# Reading an antibody–ferredoxin interface, swap by swap

The target is the ferredoxin subunit of anthranilate 1,2-dioxygenase from Blastopirellula: MFVPLARREDLLPHEVLFRVCGEEWIGLYQLGGQVFAIDARCPHAGALLTRGEVCDGVLSCPIHHWRFRLSDGKYLDEDAPRHDLRMFPIRVVDGQIEVDLPEA

The starting binder is an antibody Fv: VH: EVKLQESGAELVKPGASVKLSCKASGYTFTDYTIDWVKQRPGQGLEWIGNIYPDDGSTNYNEKFKNKATLTVDTSSSTAYMQLSSLTSDDSAVYYCARTNPDLSPELLLLMDFWGQGTSVTVSS VL: DIVMTQSQKFMSTSVGDRVSITCKASQNLAEVVSWYQQKPGKSPKPLIYWADKRATGVPDRFTGSRSGTDFTLTISNVQSEDLADYFCEQAVKVPDTFGAGTKLELK

Backbone model:
Amino acid sequence: MFVPLARREDLLPHEVLFRVCGEEWIGLYQLGGQVFAIDARCPHAGALLTRGEVCDGVLSCPIHHWRFRLSDGKYLDEDAPRHDLRMFPIRVVDGQIEVDLPEA
Amino acid sequence: EVKLQESGAELVKPGASVKLSCKASGYTFTDYTIDWVKQRPGQGLEWIGNIYPDDGSTNYNEKFKNKATLTVDTSSSTAYMQLSSLTSDDSAVYYCARTNPDLSPELLLLMDFWGQGTSVTVSS
Amino acid sequence: DIVMTQSQKFMSTSVGDRVSITCKASQNLAEVVSWYQQKPGKSPKPLIYWADKRATGVPDRFTGSRSGTDFTLTISNVQSEDLADYFCEQAVKVPDTFGAGTKLELK
Repeated sequence: MFVPLARREDLLPHEVLFRVCGEEWIGLYQLGGQVFAIDARCPHAGALLTRGEVCDGVLSCPIHHWRFRLSDGKYLDEDAPRHDLRMFPIRVVDGQIEVDLPEA
Repeated sequence: EVKLQESGAELVKPGASVKLSCKASGYTFTDYTIDWVKQRPGQGLEWIGNIYPDDGSTNYNEKFKNKATLTVDTSSSTAYMQLSSLTSDDSAVYYCARTNPDLSPELLLLMDFWGQGTSVTVSS
Repeated sequence: DIVMTQSQKFMSTSVGDRVSITCKASQNLAEVVSWYQQKPGKSPKPLIYWADKRATGVPDRFTGSRSGTDFTLTISNVQSEDLADYFCEQAVKVPDTFGAGTKLELK
């Protein structure tokens, strides 16, 4: 179910927007004008990924420094797809970032 | 009983360095981050950064990145903060506090136990 | 940096009163805001987390609430031991930031 979580204009190039919707914690990022939505909880230990650094489209978890590619959530430190970061589908409709979240 | 015991007051000269300590007891040291907070007299609180003792990973406030260096010694359950190139602006009370990085969503990043604070006075 | 604004630096009250201390976040933090109490000459201690949950050992007269980006700490039936500085705090984004503090004083 697509839920409006933020205005597109509020997501600046080097910013992250944080949202909580039900039990989902969402980080909204921009790379090259394209919007991505991530599960803000690190799959390793549940650390809050909005505290992590982003460099060249790679998000580093603030705890243990696990690295994820923001465009698709790929865990980069080894070939281990089970560690990939959960991503949410998004669309931009009438200036709103809508994120496809599980229904309550 | 969880306790964070900080080192004693420091009187230092401008341009010097000082290394403050924060000894933890009553819990598994490697399970929590140690956060450092600055408070100048009569002023509010500034977050300096934190360190995760499990692997030594750090996060710094950019304002303090060239001022503070955070380290740990897990064998003694002690966190350290070194402050370099001291000026009068560095005169403050410095606190350490622990934070659970692995909490349930609701307890995330709460500084639940604080040290008593270390006073640093930089005098010419 | 996320700015946490406590617009009142001082508040005067009397024992038994009800007082509310406000904190405005510069962006949506959901419920992820904490409150700390600092008595004179002491280190801070946690009061509230997740906007409205009391930390261990905190009396029921302390309550927290949220409306959008506005967060409120309410102290009902103020006691003399409640005279302290109160700080809101966010840790959603590095650097962690605190409000400037509100000092609660007796009239």

Numbering runs sequentially along each chain rather than following an antibody scheme. The binder's heavy chain meets the target's Pro62–His65 stretch, the light chain lies along Glu15–Val20, and both reach Trp25 and the helical Arg51.

Every structure and binding change here is a computational prediction, not an observation. Each round is compared with the parent sequence, the best design so far.

## Round 1

Q: Heavy-chain Ser57 rests on target His65, while light-chain Val92 touches target Phe18 and makes a backbone hydrogen bond to Thr50. Does swapping Ser57 to Tyr and Val92 to Leu reduce affinity?

A: No, predicted affinity seems steady, and the parent stays. Tyrosine adds a hydrogen bond to His65 and contact with target Ile63, and leucine packs against Thr50. Lost contacts with target His64 and Val20 may offset these gains.

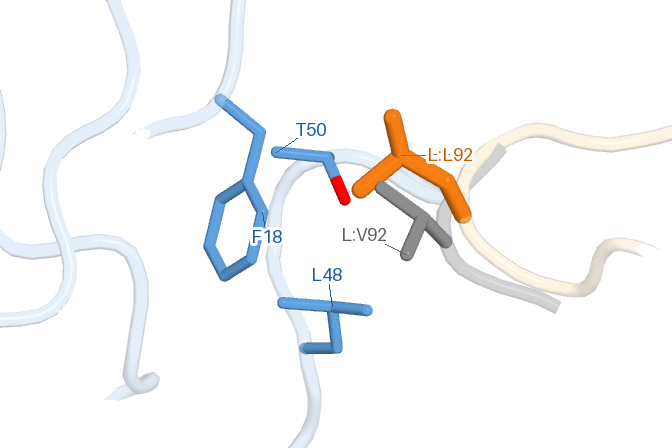
Light-chain Val92 to Leu near Phe18, Leu48 and Thr50, with the old side chain gray, the new one orange and target residues blue. Here and below, any dashes link polar atoms that lie close in one sampled model; the text counts only contacts that most of the models share.

## Round 2

Q: Heavy-chain Asp55 leans on target His64, and heavy-chain Pro101 on target Ile63. Does swapping Asp55 to Asn and Pro101 to Trp compromise recognition?

A: No, modelled recognition improves, and both swaps enter the parent sequence. Asparagine hydrogen-bonds to the Ile63 backbone, while tryptophan spreads across target Ala45, Ala47, Ile63 and His64. A broad ring plausibly suits this largely nonpolar patch, though either swap could be responsible.

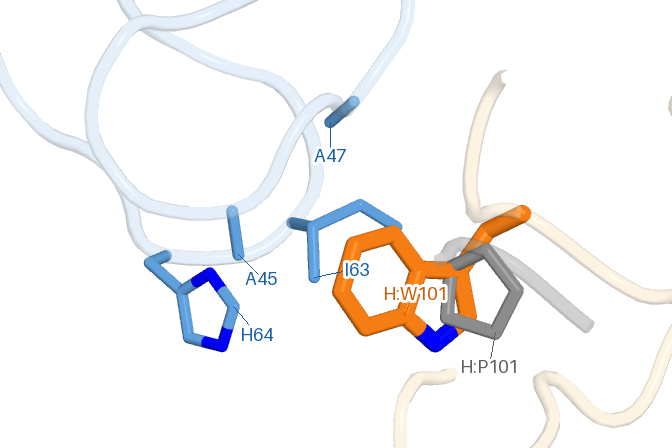
Heavy-chain Pro101 to Trp beside target Ala45, Ala47, Ile63 and His64.

## Round 3

Q: Heavy-chain Ser57 now hydrogen-bonds to target His65 and the Pro62 backbone, and light-chain Val94 touches target Arg51. Would I regret ordering Ser57 to Tyr with Val94 to Trp?

A: Probably; predicted binding gets worse. Tyrosine trades both hydrogen bonds for packing on target His64 and His65, and tryptophan reaches Pro62 as well as Arg51. Its rigid bulk may fit poorly there.

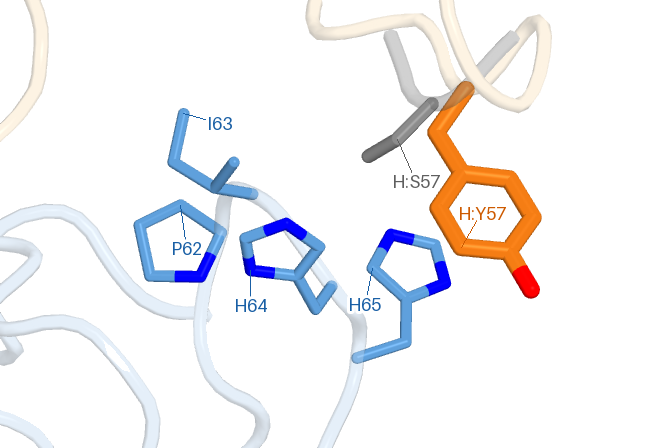
Heavy-chain Ser57 to Tyr beside target Pro62 through His65.

## Round 4

Q: Heavy-chain Thr33 grazes target Ile63, and light-chain Asn28 lies against target Arg19. Could Thr33 to Ile and Asn28 to Arg give a tighter hold?

A: No, the computed hold is much looser. Isoleucine packs on Ile63, and the new arginine makes a backbone hydrogen bond to Arg19. It also brings two positive charges together, so repulsion is a likely contributor.

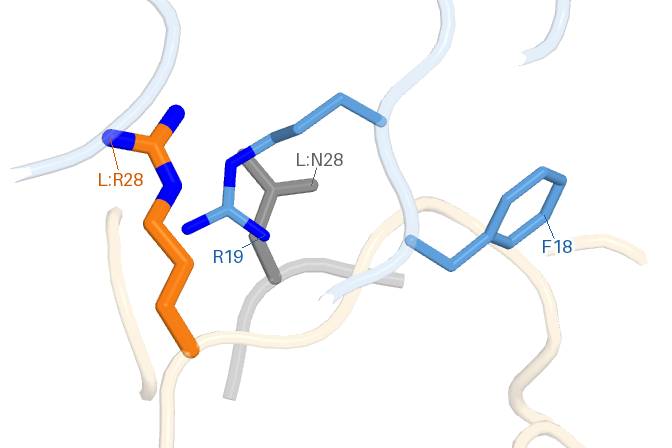
Light-chain Asn28 to Arg near target Phe18 and Arg19.

## Round 5

Q: Heavy-chain Thr33 skims target Ile63, whose backbone bonds with heavy-chain Asn55. Tighter or looser binding after Thr33 to Phe and Asn55 to Asp?

A: Much looser, the model predicts. Phenylalanine contacts Ile63, but aspartate cannot donate asparagine's hydrogen bond and only rests on target His64. Heavy-chain Trp101 also loses target Ala47 and His64, perhaps because the added ring crowds the area.

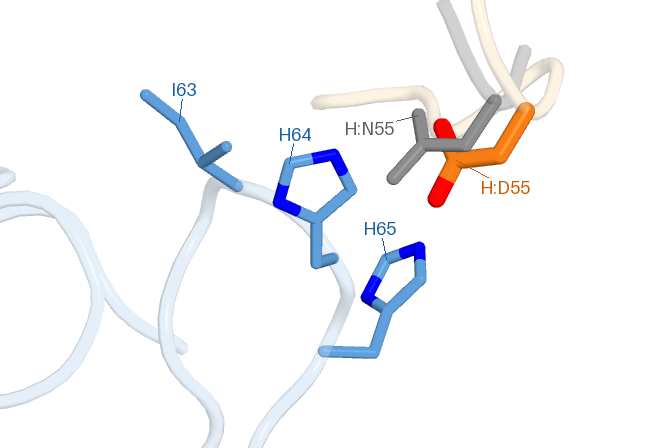
Heavy-chain Asn55 to Asp near target Ile63, His64 and His65.

## Round 6

Q: Heavy-chain Leu108 touches target Trp25, and light-chain Asp96 forms a salt bridge with target Arg51. Is swapping Leu108 to Tyr and Asp96 to Pro harmful or helpful?

A: Harmful, by the prediction. Tyrosine keeps the Trp25 contact, but proline offers Arg51 only packing, and heavy-chain Leu109 loses touch with that arginine. Removing its negative partner is the likeliest cost.

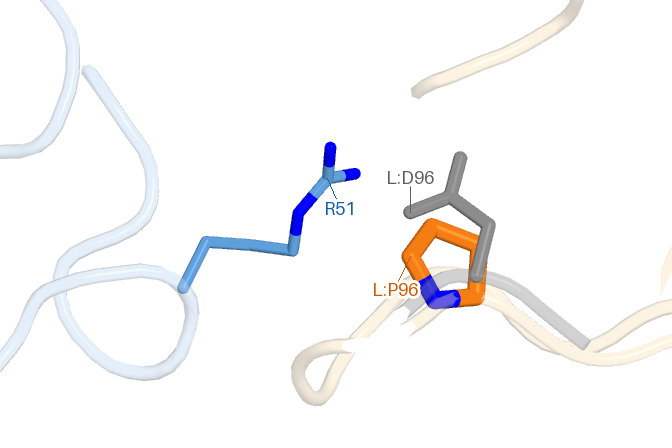
Light-chain Asp96 to Pro beside target Arg51.

## Round 7

Q: Heavy-chain Ser57 bonds to target His65 and the Pro62 backbone, while heavy-chain Thr58 has no lasting contact. Does swapping Ser57 to Asp and Thr58 to Tyr reduce affinity?

A: Yes, predicted affinity decreases. Aspartate keeps the His65 bond, and tyrosine finds no steady partner. Heavy-chain positions 57 and 59 both lose their bonds to Pro62, whose backbone carbonyl may be an unwelcome neighbor for a negative charge.

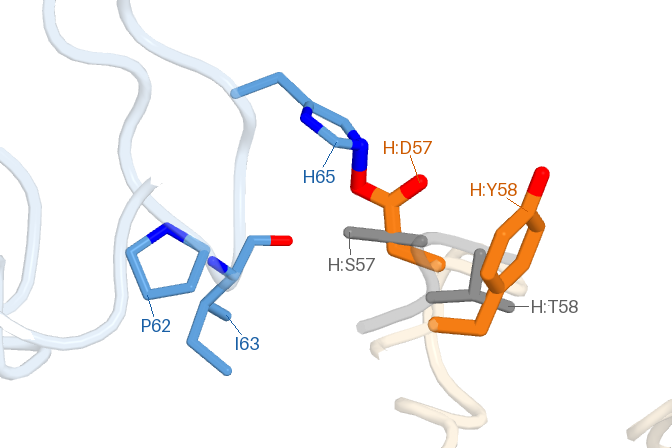
Heavy-chain Ser57 to Asp and Thr58 to Tyr near target Pro62, Ile63 and His65.

## Round 8

Q: Heavy-chain Thr33 brushes target Ile63, and heavy-chain Tyr52 covers target Ile63 and His64. Does swapping Thr33 to Arg and Tyr52 to Asn compromise recognition?

A: Yes, modelled recognition suffers, and the binder shifts position. Arginine only grazes target Pro62, asparagine bonds to target His65, and heavy-chain Asn55 and Ser57 lose their hydrogen bonds. The tyrosine ring may have helped seat this loop.

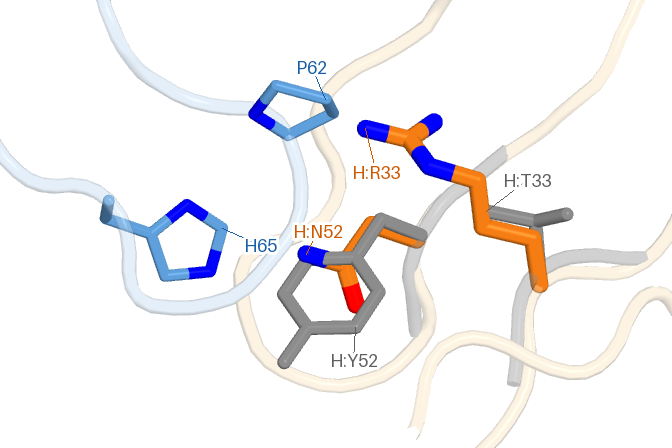
Heavy-chain Tyr52 to Asn and Thr33 to Arg near target Pro62 and His65, with the old binder laid onto the new pose.

## Round 9

Q: Heavy-chain Tyr52 sits on target Ile63 and His64, while light-chain Val92 touches target Phe18 and bonds through its backbone to Thr50. Would I regret ordering Tyr52 to Trp with Val92 to Asp?

A: Probably; predicted binding gets far worse. Tryptophan keeps tyrosine's partners, but nearby heavy-chain Asn55 and Ser57 lose their bonds to the target backbone. Aspartate drops the Thr50 bond and puts a charge against nonpolar Phe18, which is probably costly.

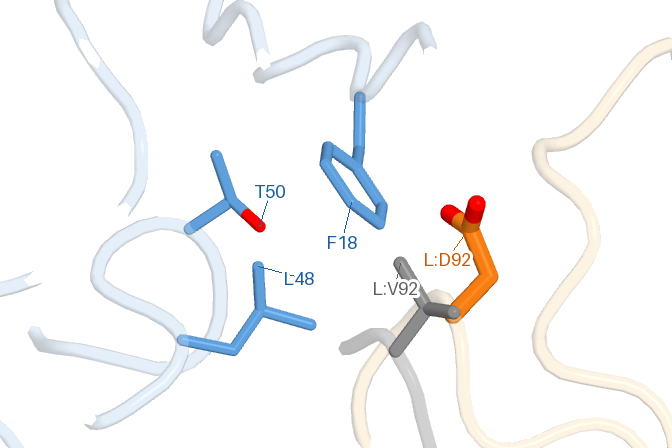
Light-chain Val92 to Asp near target Phe18, Leu48 and Thr50.

## Round 10

Q: Heavy-chain Trp101 spans target Ala45, Ala47, Ile63 and His64, and light-chain Val92 meets target Phe18 and Thr50. Could Trp101 to Asp and Val92 to Leu tighten the hold?

A: No, the expected hold is looser. Leucine keeps valine's contacts and packs on Thr50, while aspartate retains only Ile63. Since leucine was part of a neutral pair in round 1, the missing ring is the stronger suspect.

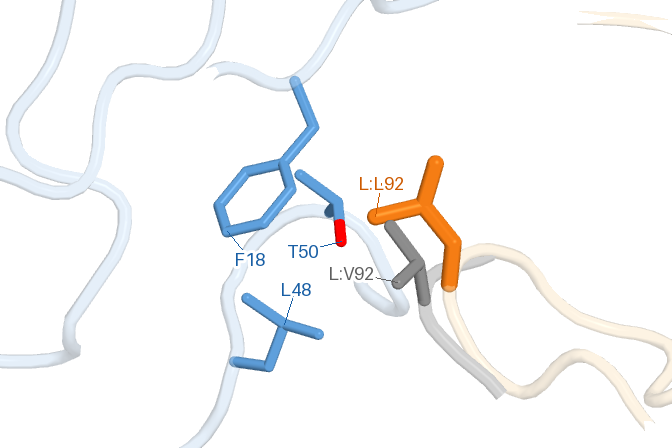
Light-chain Val92 to Leu near target Phe18, Leu48 and Thr50.

## Round 11

Q: Heavy-chain Ser57 hydrogen-bonds to target Pro62 and His65, and light-chain Val94 rests on target Arg51. Tighter or looser after Ser57 to Tyr and Val94 to Leu?

A: Tighter, the model predicts, and both swaps join the parent sequence. Tyrosine lies on target His64 and His65, and leucine on Arg51. This design differs from round 3 only at light-chain 94, so leucine outperforms tryptophan there, perhaps by fitting more easily against the arginine.

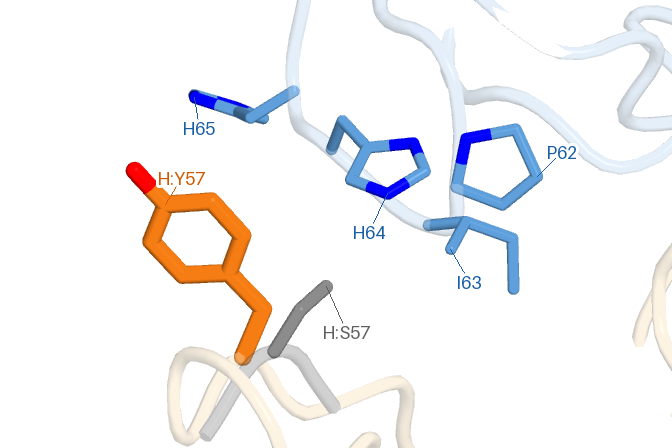
Heavy-chain Ser57 to Tyr beside target Pro62 through His65.

## Round 12

Q: Heavy-chain Asp102 skims target Ala45 and Gly46, and heavy-chain Leu109 touches target Arg51. Is swapping Asp102 to Val and Leu109 to Ile harmful or helpful?

A: Neither, in the model, so the parent stands. Valine stays peripheral, and isoleucine keeps Arg51 while adding target Leu48. A marginal position and a conservative swap plausibly change little.

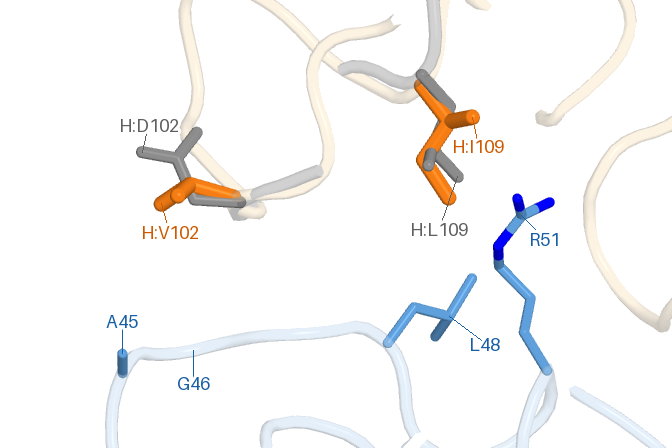
Heavy-chain Leu109 to Ile and Asp102 to Val near target Ala45, Gly46, Leu48 and Arg51.

## Round 13

Q: Light-chain Gln27 brushes target Glu15 through Phe18, and light-chain Asn28 touches target Arg19. Does swapping Gln27 to Phe and Asn28 to Val reduce affinity?

A: No, computed affinity seems steady, and neither swap is kept. Phenylalanine settles on target Leu12 and Glu15, and valine keeps Arg19. Gains and losses elsewhere may roughly cancel.

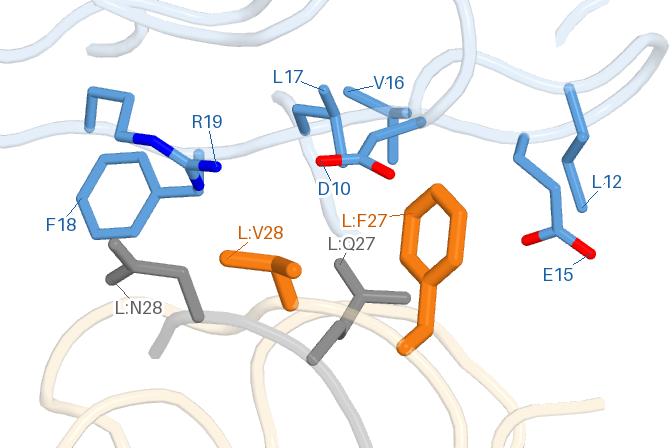
Light-chain Gln27 to Phe and Asn28 to Val near target Leu12 and Glu15 through Arg19.

## Round 14

Q: Light-chain Trp50 meets target Trp25, and light-chain Leu94 meets target Arg51. Does swapping Trp50 to Tyr and Leu94 to Arg compromise recognition?

A: No, predicted recognition is about the same, and the parent stays. Tyrosine preserves the aromatic contact with Trp25. The flexible arginine leaves Arg51 for a salt bridge with target Glu53, which may compensate for the lost packing.

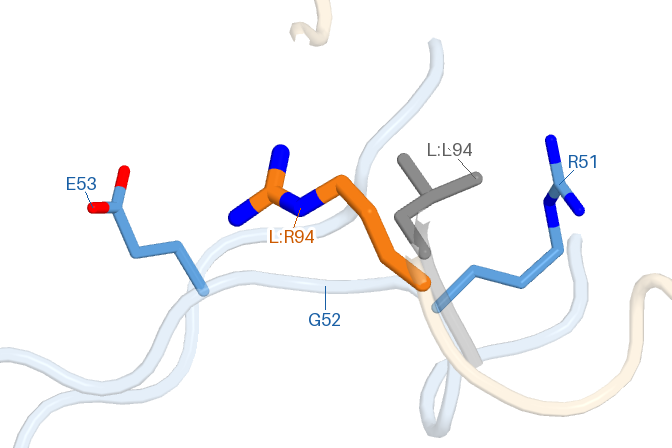
Light-chain Leu94 to Arg near target Arg51, Gly52 and Glu53.

## Round 15

Q: Heavy-chain Tyr52 covers target Ile63 and His64, and light-chain Leu94 touches target Arg51. Would I regret ordering Tyr52 to Gly with Leu94 to Val?

A: Probably; modelled binding gets worse. Valine still reaches Arg51, but glycine makes no steady target contact. Uncovering Ile63 and His64 is the likely problem, though the shorter valine may contribute.

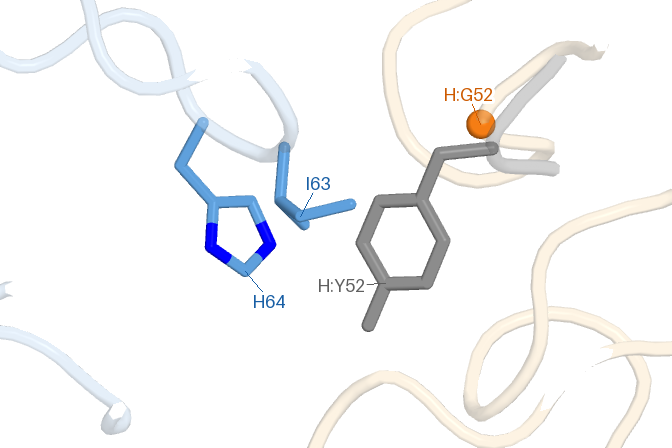
Heavy-chain Tyr52 to Gly beside target Ile63 and His64.

## Round 16

Q: Heavy-chain Leu103 touches target Trp25, Arg41, Gly46 and Leu48, while heavy-chain Pro105 now has no steady partner. Could Leu103 to Pro and Pro105 to Gly tighten the hold?

A: Yes, the predicted hold is tighter, and this becomes the parent sequence. The new proline keeps only Trp25 and Gly46, glycine has no lasting contact, and light-chain Gln27 gains a bond to target Val16's backbone. The contacts hardly explain the gain; relocating a rigid proline may favor a better loop shape.

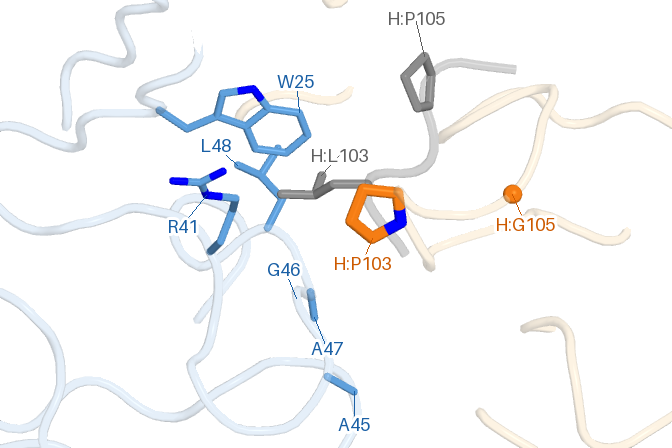
Heavy-chain Leu103 to Pro and Pro105 to Gly near target Trp25, Arg41 and Ala45 through Leu48.

## Round 17

Q: Heavy-chain Trp101 spans target Ala45, Ala47, Ile63 and His64. Light-chain Lys93 salt-bridges to target Glu15, bonds to the His14 backbone and touches Val16. Tighter or looser after Trp101 to Gln and Lys93 to Val?

A: Far looser, by the prediction, and the binder shifts. Glutamine keeps only Ile63, and valine only Val16. Losing broad packing and a charge pair together probably unseats the interface.

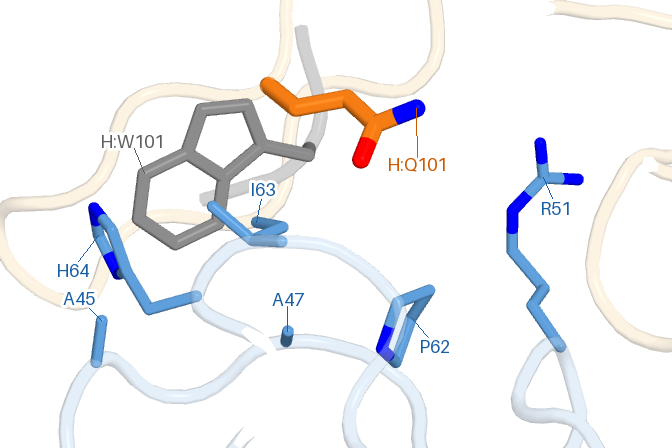
Heavy-chain Trp101 to Gln near target Ala45, Ala47, Arg51 and Pro62 through His64.

## The best design and what the target wants

The best design comes from round 16: VH: EVKLQESGAELVKPGASVKLSCKASGYTFTDYTIDWVKQRPGQGLEWIGNIYPDNGYTNYNEKFKNKATLTVDTSSSTAYMQLSSLTSDDSAVYYCARTNWDPSGELLLLMDFWGQGTSVTVSS VL: DIVMTQSQKFMSTSVGDRVSITCKASQNLAEVVSWYQQKPGKSPKPLIYWADKRATGVPDRFTGSRSGTDFTLTISNVQSEDLADYFCEQAVKLPDTFGAGTKLELK

It carries heavy-chain Asp55 to Asn, Ser57 to Tyr, Pro101 to Trp, Leu103 to Pro and Pro105 to Gly, plus light-chain Val94 to Leu. It is predicted to bind far better than the start, with a confidently modelled interface.

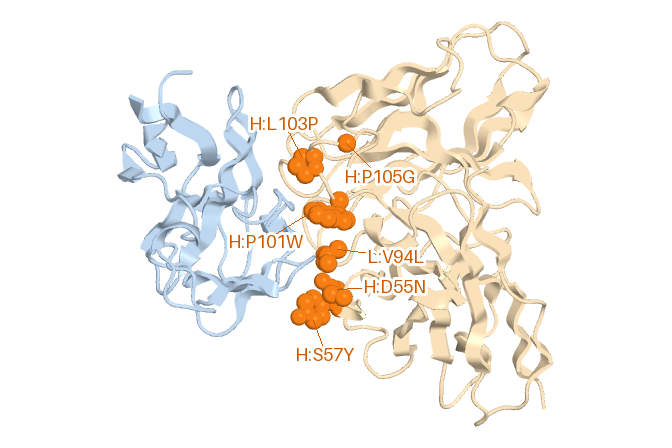
The final complex, with the target pale blue, the binder pale orange and side chains that differ from the start as orange spheres.

Because swaps came in pairs, most single-position lessons are inferences. The predictions favor aromatic cover around target Ile63–His65, from heavy-chain Tyr52, Tyr57 and Trp101, with the last also reaching target Ala45 and Ala47. They favor hydrogen-bond donors at heavy-chain 55 and 59 for the target backbone, and Pro103 with Gly105 in the heavy-chain loop beside target Trp25.

On the light chain, they favor complementary charges: Asp96 for target Arg51 and Lys93 for target Glu15. Position 92 suits valine or leucine against target Phe18, position 50 an aromatic ring against target Trp25, and position 94 leucine or possibly arginine rather than tryptophan.

The predictions argue against enlarging heavy-chain Thr33, replacing heavy-chain Tyr52 or Trp101, breaking either salt bridge, or facing target Arg19 with another arginine. They also disfavor aspartate at heavy-chain 55, 57 and 101 or light-chain 92, where it meets backbone or largely nonpolar surface with no clear charge partner.